**A nanobody on a MarR family regulator: one interface, step by step**

Our target is a MarR family transcriptional regulator from Emcibacter, possibly one domain of it; proteins of this family typically bind DNA and control genes. Here is its sequence: MKDPDNNRQKRGGRVTGRREPMIKKNKKTAIGDITPQEARAMVLVQNVLALRHRLYRMASEAAPDHNLKSSELALIVSLGRNGTQSMSDLAKACFFSPPNATYIVSSLEKKGLVKRERSDKSSRVVYVNLTPAGEAVFETAFPQIVAKFRTFFDKRLSLEQMDYLELLLGQLVSD

The site is mostly helical. One stretch offers L79, G80, R81 and N82 and runs into a loop with G83 and T84; D89 lies a little further on. Another carries E135, F138, E139 and F142, so it is rich in acid. Beside them, Y127, N129 and L130 come from strands.

The binder is a nanobody, a single antibody domain that reaches its target mainly through three loops, CDR1, CDR2 and CDR3. Residues are numbered sequentially along each chain. This is the starting template: EVQLVESGGGVVQPGGSLRLSCVASRIPVSSVAMAWYRQTPGNQRDWLATINSKGYINYADSVKGRFTVSRDNAKNTVYLQMNSLRPEDTALYYCRDRAFGYWGQGTLVTVSS

Predicted complex (target, then binder):
Amino acid sequence: MKDPDNNRQKRGGRVTGRREPMIKKNKKTAIGDITPQEARAMVLVQNVLALRHRLYRMASEAAPDHNLKSSELALIVSLGRNGTQSMSDLAKACFFSPPNATYIVSSLEKKGLVKRERSDKSSRVVYVNLTPAGEAVFETAFPQIVAKFRTFFDKRLSLEQMDYLELLLGQLVSD
Amino acid sequence: EVQLVESGGGVVQPGGSLRLSCVASRIPVSSVAMAWYRQTPGNQRDWLATINSKGYINYADSVKGRFTVSRDNAKNTVYLQMNSLRPEDTALYYCRDRAFGYWGQGTLVTVSS
Repeated sequence: MKDPDNNRQKRGGRVTGRREPMIKKNKKTAIGDITPQEARAMVLVQNVLALRHRLYRMASEAAPDHNLKSSELALIVSLGRNGTQSMSDLAKACFFSPPNATYIVSSLEKKGLVKRERSDKSSRVVYVNLTPAGEAVFETAFPQIVAKFRTFFDKRLSLEQMDYLELLLGQLVSD
Repeated sequence: EVQLVESGGGVVQPGGSLRLSCVASRIPVSSVAMAWYRQTPGNQRDWLATINSKGYINYADSVKGRFTVSRDNAKNTVYLQMNSLRPEDTALYYCRDRAFGYWGQGTLVTVSS
């Protein structure tokens, strides 16, 4: 008859004395008790947010000649890259709140760089596109921004690392 | 890597028509904004028209009403139909992927009597 060691089958038969030593849980703070996986997640989140901020500033700094705020340039680049967009799609693409997107579009419209048009009917949808002057700004700024981003990544990552990062980021942003 | 190949350029008399094609590889033309440009010697490239991923099209005033952009997703091709051509339309014509910035090599259109 084989008696599975009530204590031995869970991994060997050396149970040191009664193991009811004090659980040290009550001495830890909530901050001090995060698991390694939780700590890694927090580091990753912080680094992604810091990277977003850095790239945003880099884009603005790459194309300084147009006397545009970072948010205004971001909108022009989005319209240039994606063509005409609804106000809501434009806000989403640039990660702006709807009121902030409306404010920035109004500023750009006063500068003659974008214009708003209603859709053909329901008229609730407002589309935004670049004017010819806005197209000229996009054409000047976009290559400078791309070159700045290329240099940034080239200085920090190998081609293999960039391939892997692209794969991983793609997994994280898709459903 | 993305490749864009223009074709359909040639010599045509004033008032004539041409249809340019831009065949894309490794990127669906329906997934990005695609645009047409033209360039005369000594000048920068002029934007002509953009078709976005949802099919919305915007034209430069200089060509509106004479040029039409269309897209055939099955052939992964964007077209520029050019009607009522004038000598000032003589240029090297390019297509471009606006999302990533790839350019084609260009196709020459000459409008002369």

In CDR3, the binder's R98 forms a salt bridge with target E135, hydrogen-bonds to the backbone of G80 and lies against G80, R81 and F138. Its neighbour R96 pairs with E139, and the backbone of A99 hydrogen-bonds to R81. In CDR2, K54 pairs with D89, N52 hydrogen-bonds to the backbone of T84, Y56 touches T84 and hydrogen-bonds to E117, and N58 sits against N129. In CDR1, A33 rests on N82. From the framework, Y37 reaches E139 and W47 reaches E135.

Structures and binding effects alike are computed by a model, not measured in the laboratory. Each step starts from the template, the best design so far, and only a predicted improvement replaces it.

Step 1. The binder is altered by Y56R/N58E, both in CDR2. Its predicted grip on the target is thereby kept about as it was, and the template stays. R56 still rests on T84 and now reaches Y127, but the tyrosine's hydrogen bond to E117 is gone. E58 keeps N129 and gains a hydrogen bond to T84, yet it sits close to E117, and W47 loses E135. Plausibly, the new contacts are offset by placing one acid near another.

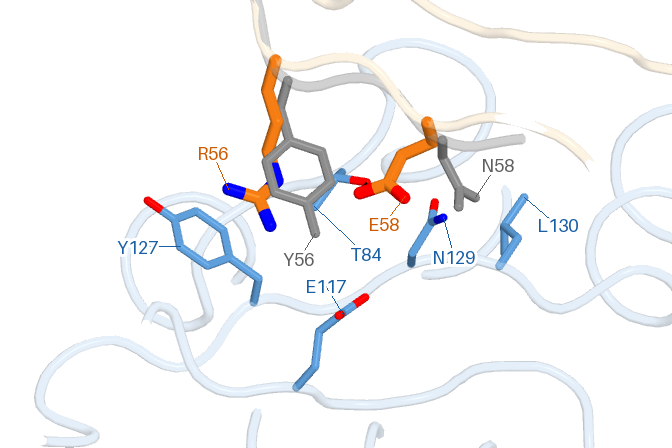
Close-up of Y56R and N58E near target residues T84, E117, Y127, N129 and L130, with the old side chains gray, the new ones orange and the target's residues blue. Here and below, any dashes link polar atoms that lie close in one sampled model; some don't hold up in repeat predictions, and the text doesn't count them.

Step 2. Introducing P28L/S31K in CDR1 and A99G in CDR3 is predicted to leave binding to the target about the same, so the template stands. Positions 28 and 31 have no steady target contact before or after. At 99 the hydrogen bond to R81 comes from the binder's backbone, and it survives. That probably explains why losing alanine's small side chain costs so little.

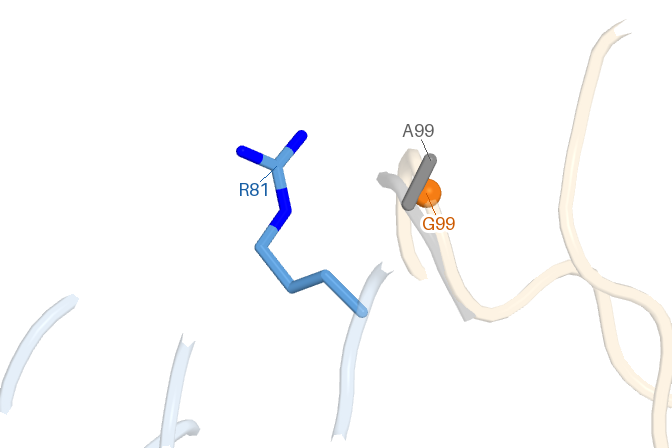
Close-up of A99G beside target residue R81.

Step 3. If we introduce Y56F/R98L/G101F, what we will see, by prediction, is far looser binding. The template stays. The model finds no reliable placement for this variant, so there are no new contacts to read. What is at stake is clearest at 98: leucine has no charge to pair with E135 and cannot hydrogen-bond through its side chain to the backbone of G80. That is a likely contributor, but the three substitutions arrive together and none can be blamed alone.

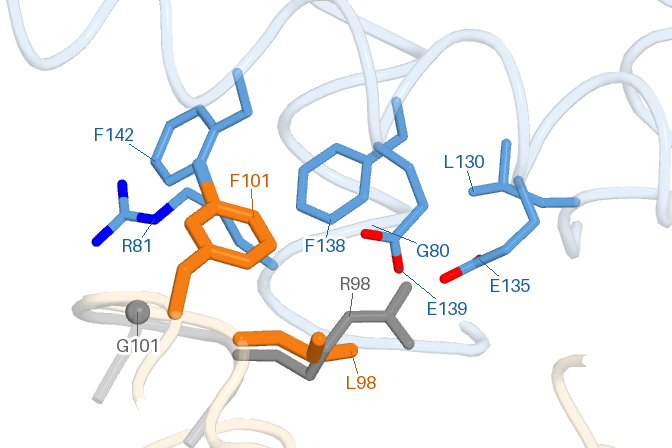
Close-up of R98L and G101F, with target residues G80, R81, L130, E135, F138, E139 and F142.

Step 4. The binder is altered by Y56F in CDR2 and F100I in CDR3. Its grip on the target is thereby tightened, the model predicts, and this design becomes the template. F56 gives up the hydrogen bond to E117 but lies against both T84 and Y127. I100 makes only slight contact with F142, where F100 had no steady contact. N52, itself unchanged, adds a hydrogen bond to the backbone of N82. An aromatic ring without a hydroxyl may suit the spot beside Y127, though the pair's effects are not separated.

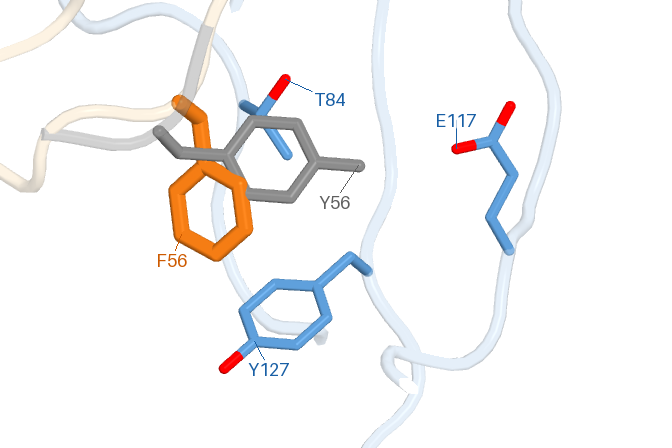
Close-up of Y56F near target residues T84, E117 and Y127.

Step 5. Introducing F56S/R96S/I100L is predicted to lower binding to the target severely, and the template stays. No trustworthy pose emerges. Before the change, F56 covers T84 and Y127, and R96 pairs with E139. Serine is small and uncharged, so it can replace neither the ring nor the salt bridge. Either loss could matter; the step does not say which matters more.

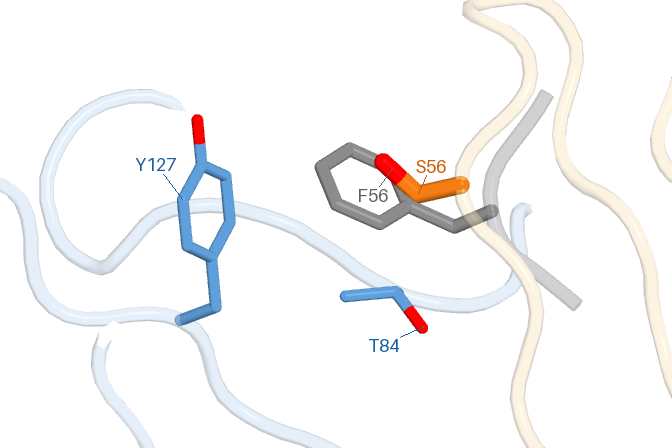
Close-up of F56S at target residues T84 and Y127.

Step 6. If we introduce N58H/R98E/A99E, what we will see is much looser binding, as far as the model can tell. The template is unchanged. Again the modelled complex is not dependable. R98 had faced E135, and a glutamate there would set acid against acid. That charge reversal is a reasonable suspect, with the caveat that N58H and A99E come along with it.

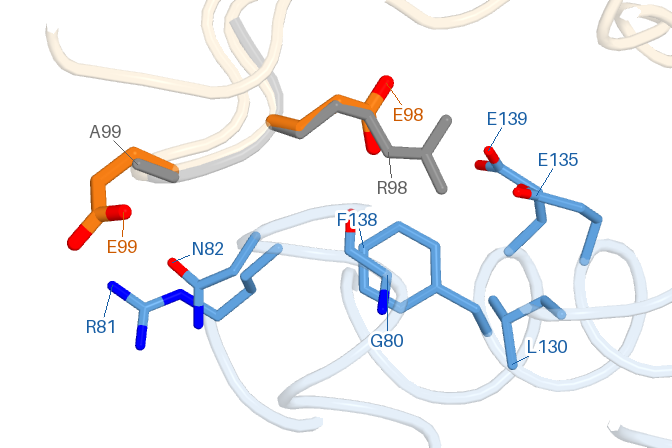
Close-up of R98E and A99E, laid onto the earlier design's pose, with target residues G80, R81, N82, L130, E135, F138 and E139.

Step 7. The binder is altered by K54H in CDR2 and R98T in CDR3. Its predicted grip on the target is thereby greatly loosened, so we keep the template. Both positions hold salt bridges beforehand, K54 with D89 and R98 with E135. Threonine is uncharged and histidine is at best a weaker partner for an acid, which probably hurts, but the model offers no firm pose and the two effects remain entangled.

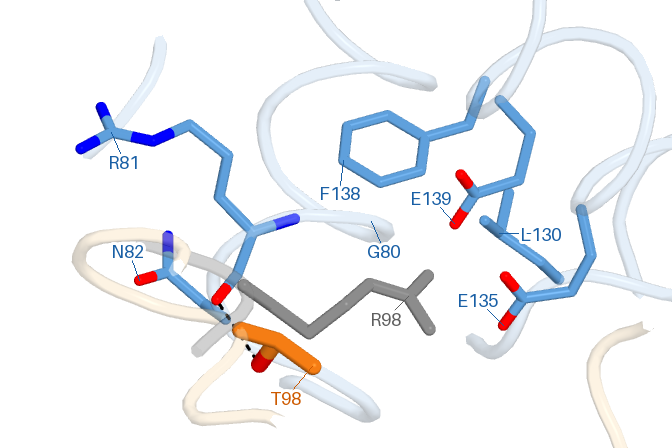
Close-up of R98T, with target residues G80, R81, N82, L130, E135, F138 and E139.

Step 8. Introducing A33W/F56Y/R98E is expected to lower binding to the target by a large margin, and the template holds. Y56 is simply the starting residue, so it is a less likely culprit. W33 puts a bulky ring where a small alanine met N82, and E98 again brings a negative charge towards E135. Either might be enough, but without a reliable pose we cannot choose between them.

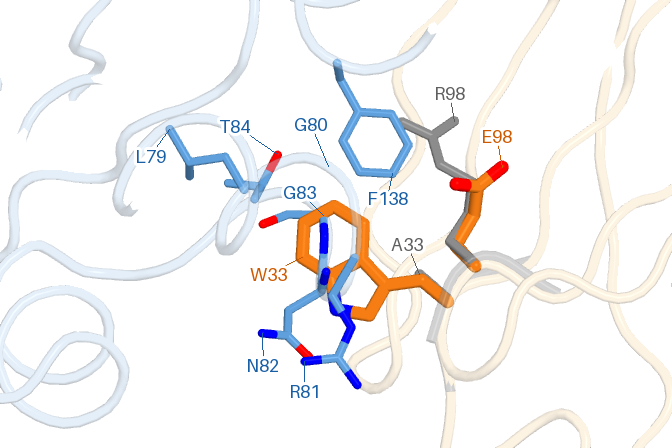
Close-up of A33W and R98E, laid onto the earlier design's pose, with target residues L79, G80, R81, N82, G83, T84 and F138.

Step 9. If we introduce S31K/V32N/A33N, all in CDR1, what we will see is tighter binding, according to the prediction. These substitutions enter the template. K31 and N32 have no steady target contact, like the residues they replace. N33 keeps N82, adds R81 and hydrogen-bonds to the backbone of G80. A polar side chain that can reach exposed backbone is the likeliest source of the gain, though the other two are not ruled out.

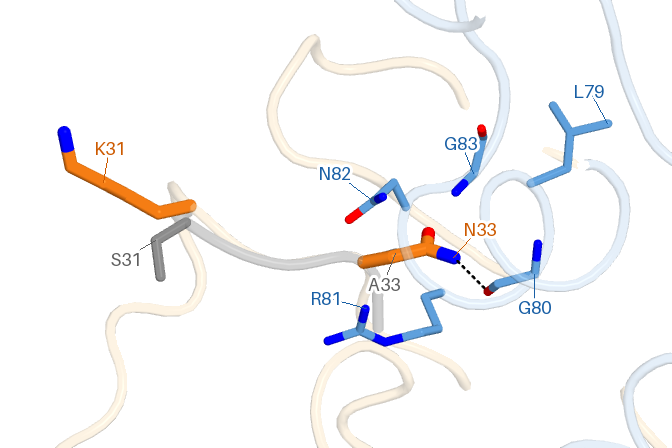
Close-up of S31K and A33N, with target residues L79, G80, R81, N82 and G83.

Step 10. The binder is altered by R98N/A99I in CDR3. Its grip on the target is thereby loosened, and the predicted loss is large, so the template stays. No dependable pose is found. Asparagine is polar but neutral, so it cannot restore the salt bridge to E135. This fits the loss, while the part played by the larger I99 stays open.

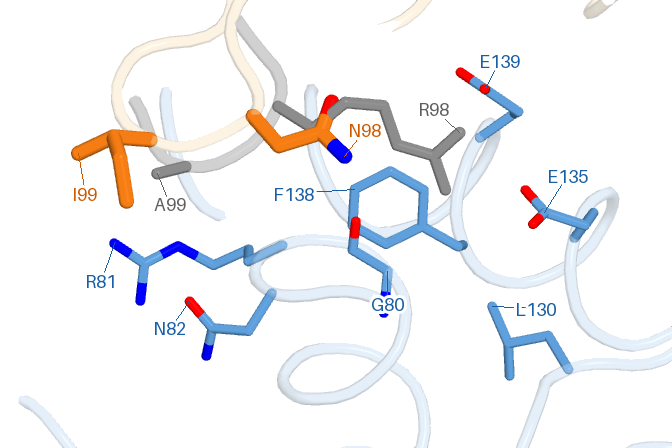
Close-up of R98N and A99I, laid onto the earlier design's pose, with target residues G80, R81, N82, L130, E135, F138 and E139.

Step 11. Introducing N33A/F56E/I100F is predicted to lower binding to the target drastically, and the template remains. This time the contacts can be read. A33 keeps only N82. E56 hydrogen-bonds to Y127 and rests on it, but loses T84. F100 still grazes R81 and F142. N52 loses its hydrogen bond to the backbone of N82, and N58 loses the one to T84. A33 and F100 both belong to the starting design, so the charged E56 is the newcomer and a fair suspect, though not a proven one.

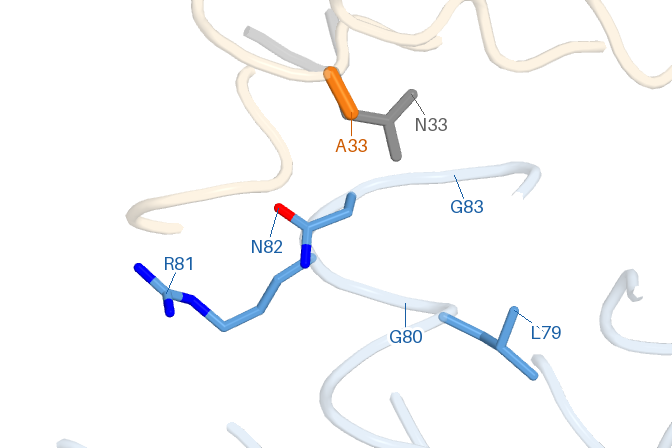
Close-up of N33A, with target residues L79, G80, R81, N82 and G83.

Step 12. If we introduce F56Y/R98H, what we will see is far looser binding in the model's estimate. The template is kept. Y56 was already present in the starting design, which did have a readable interface, so suspicion falls mainly on H98. Histidine is smaller than arginine and less reliably charged, a poor stand-in opposite E135. No firm pose is available to confirm this.

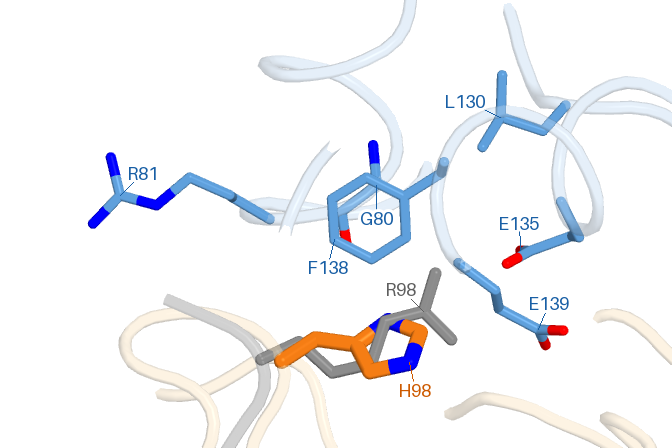
Close-up of R98H, with target residues G80, R81, L130, E135, F138 and E139.

Step 13. The binder is altered by A99L/I100Y in CDR3. Its predicted grip on the target is thereby kept about as it was, and the template is not replaced. L99 retains the backbone hydrogen bond to R81 and also rests against R81. Y100 touches R81 and F142 only lightly and no longer reaches V146. With the backbone link intact, the side chains here seem to have some freedom.

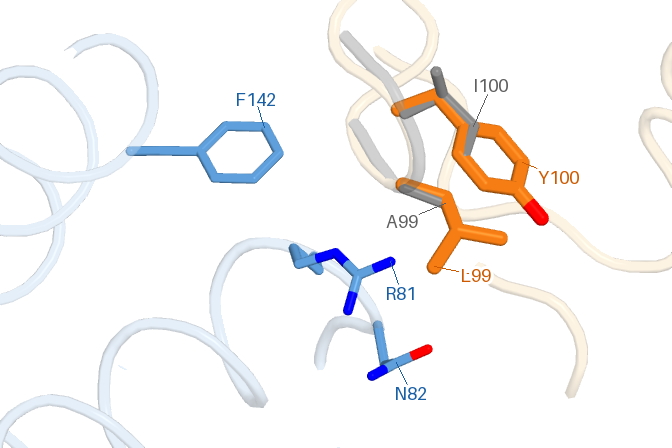
Close-up of A99L and I100Y, with target residues R81, N82 and F142.

Step 14. Introducing N52T/F56L in CDR2 is predicted to lower binding to the target heavily, so the template stays. N52 had hydrogen-bonded to the backbone of N82 and T84, and F56 had covered T84 and Y127. Threonine is shorter than asparagine, and leucine is greasy but not aromatic. Either change may cost contacts; the pose is too uncertain to show which.

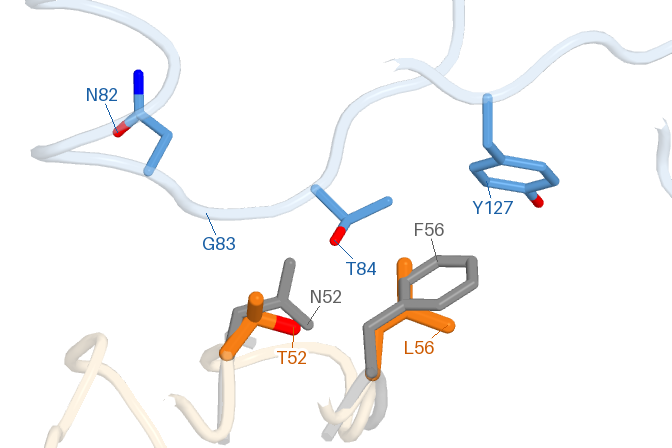
Close-up of N52T and F56L, with target residues N82, G83, T84 and Y127.

Step 15. If we introduce N52Y/G101M, what we will see, the model suggests, is much looser binding. The template is retained. Tyrosine is far bulkier than the asparagine that reached the backbone of N82 and T84, and methionine replaces a glycine that only grazes F142. Added bulk at both places is a plausible problem, but no clear pose survives to test the idea.

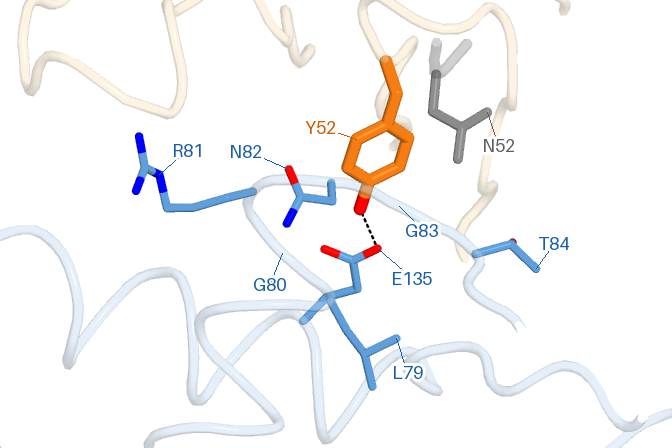
Close-up of N52Y, with target residues L79, G80, R81, N82, G83, T84 and E135.

Step 16. The binder is altered by N58K in CDR2 and A99S in CDR3. Its grip on the target is thereby tightened, by prediction, and both substitutions join the template. K58 touches T84, N129 and L130 lightly, without the asparagine's hydrogen bonds. S99 keeps the backbone hydrogen bond to R81 and adds one from its side chain to R81's backbone. Elsewhere R26 gains a salt bridge with E166, while Y37 and R98 give up some of their looser contacts. The extra polar links may outweigh those losses, but the two substitutions are not separated.

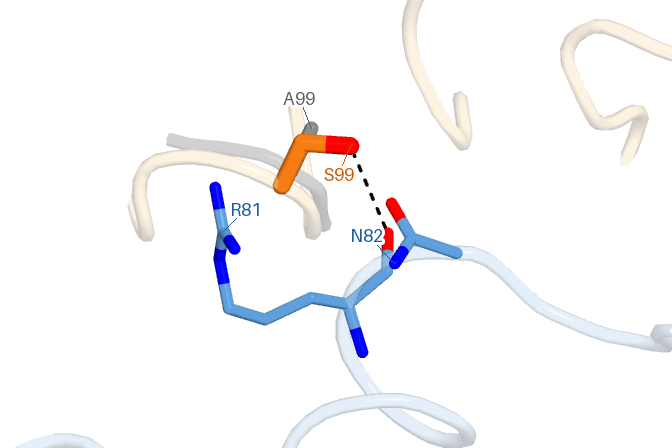
Close-up of A99S, with target residues R81 and N82.

Step 17. Introducing N52Y/F56Y is predicted to lower binding to the target greatly, and the template stays. Y52 rests on N82 and G83 but loses the hydrogen bonds to the backbone of N82 and T84. Y56 only brushes T84, K54 no longer pairs with D89, and N33 switches its hydrogen bond from G80 to R81. Bulky Y52 probably disturbs its surroundings, since Y56 was acceptable in the starting design.

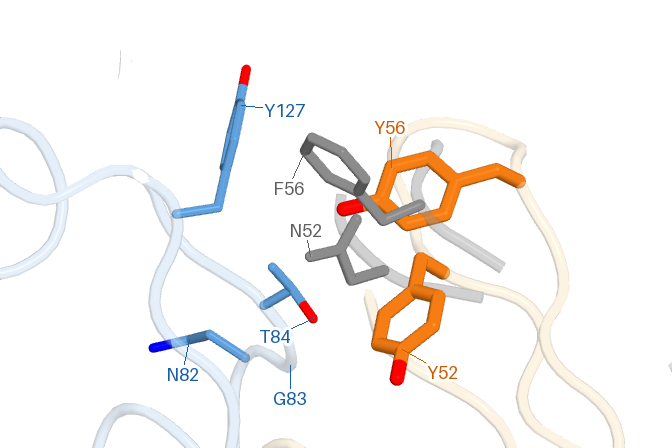
Close-up of N52Y and F56Y, with target residues N82, G83, T84 and Y127.

The best design is therefore the one from step 16, predicted to bind far better than the start. It carries S31K, V32N, A33N, Y56F, N58K, A99S and F100I: EVQLVESGGGVVQPGGSLRLSCVASRIPVSKNNMAWYRQTPGNQRDWLATINSKGFIKYADSVKGRFTVSRDNAKNTVYLQMNSLRPEDTALYYCRDRSIGYWGQGTLVTVSS

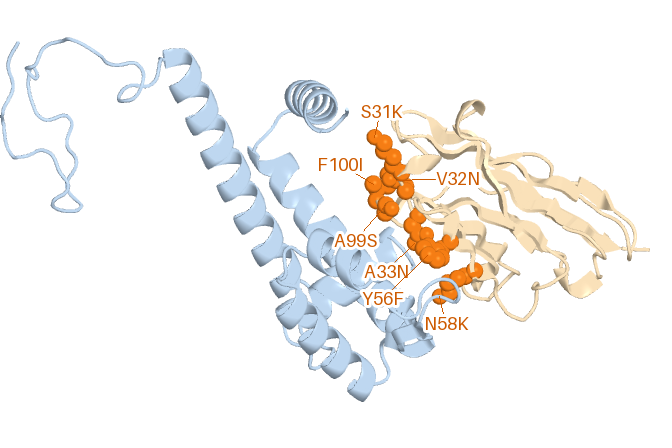
The whole final complex, target pale blue and binder pale orange, with the side chains that differ from the start as orange spheres.

So what does this target want from a binder? The predictions favor positive charge facing its acids. Keep arginine at 98, opposite E135 and E139: leucine, glutamate, threonine, asparagine and histidine all accompany large predicted losses, though always alongside other changes. R96 opposite E139 and K54 opposite D89 look worth keeping too, on thinner evidence.

The predictions also favor short polar side chains that reach exposed backbone. Asparagine at 52 serves N82 and T84, and both threonine and tyrosine there coincide with heavy losses. Asparagine at 33 serves G80, while tryptophan there appears only in a failing combination. At 99 the backbone link to R81 matters most: glycine and leucine are tolerated, and serine may add a little.

At 56, phenylalanine against T84 and Y127 looks best. Arginine was tolerated in the starting design, but serine, leucine and glutamate all sit in poor combinations. Position 58 is more forgiving, with lysine part of the best design. Position 100 touches the target only lightly and takes isoleucine or tyrosine. It seems prudent to leave G101 small, since phenylalanine and methionine there both accompany large losses. Above all, avoid placing negative charge towards the acidic helix, and avoid bulk where a small polar residue already reaches the backbone.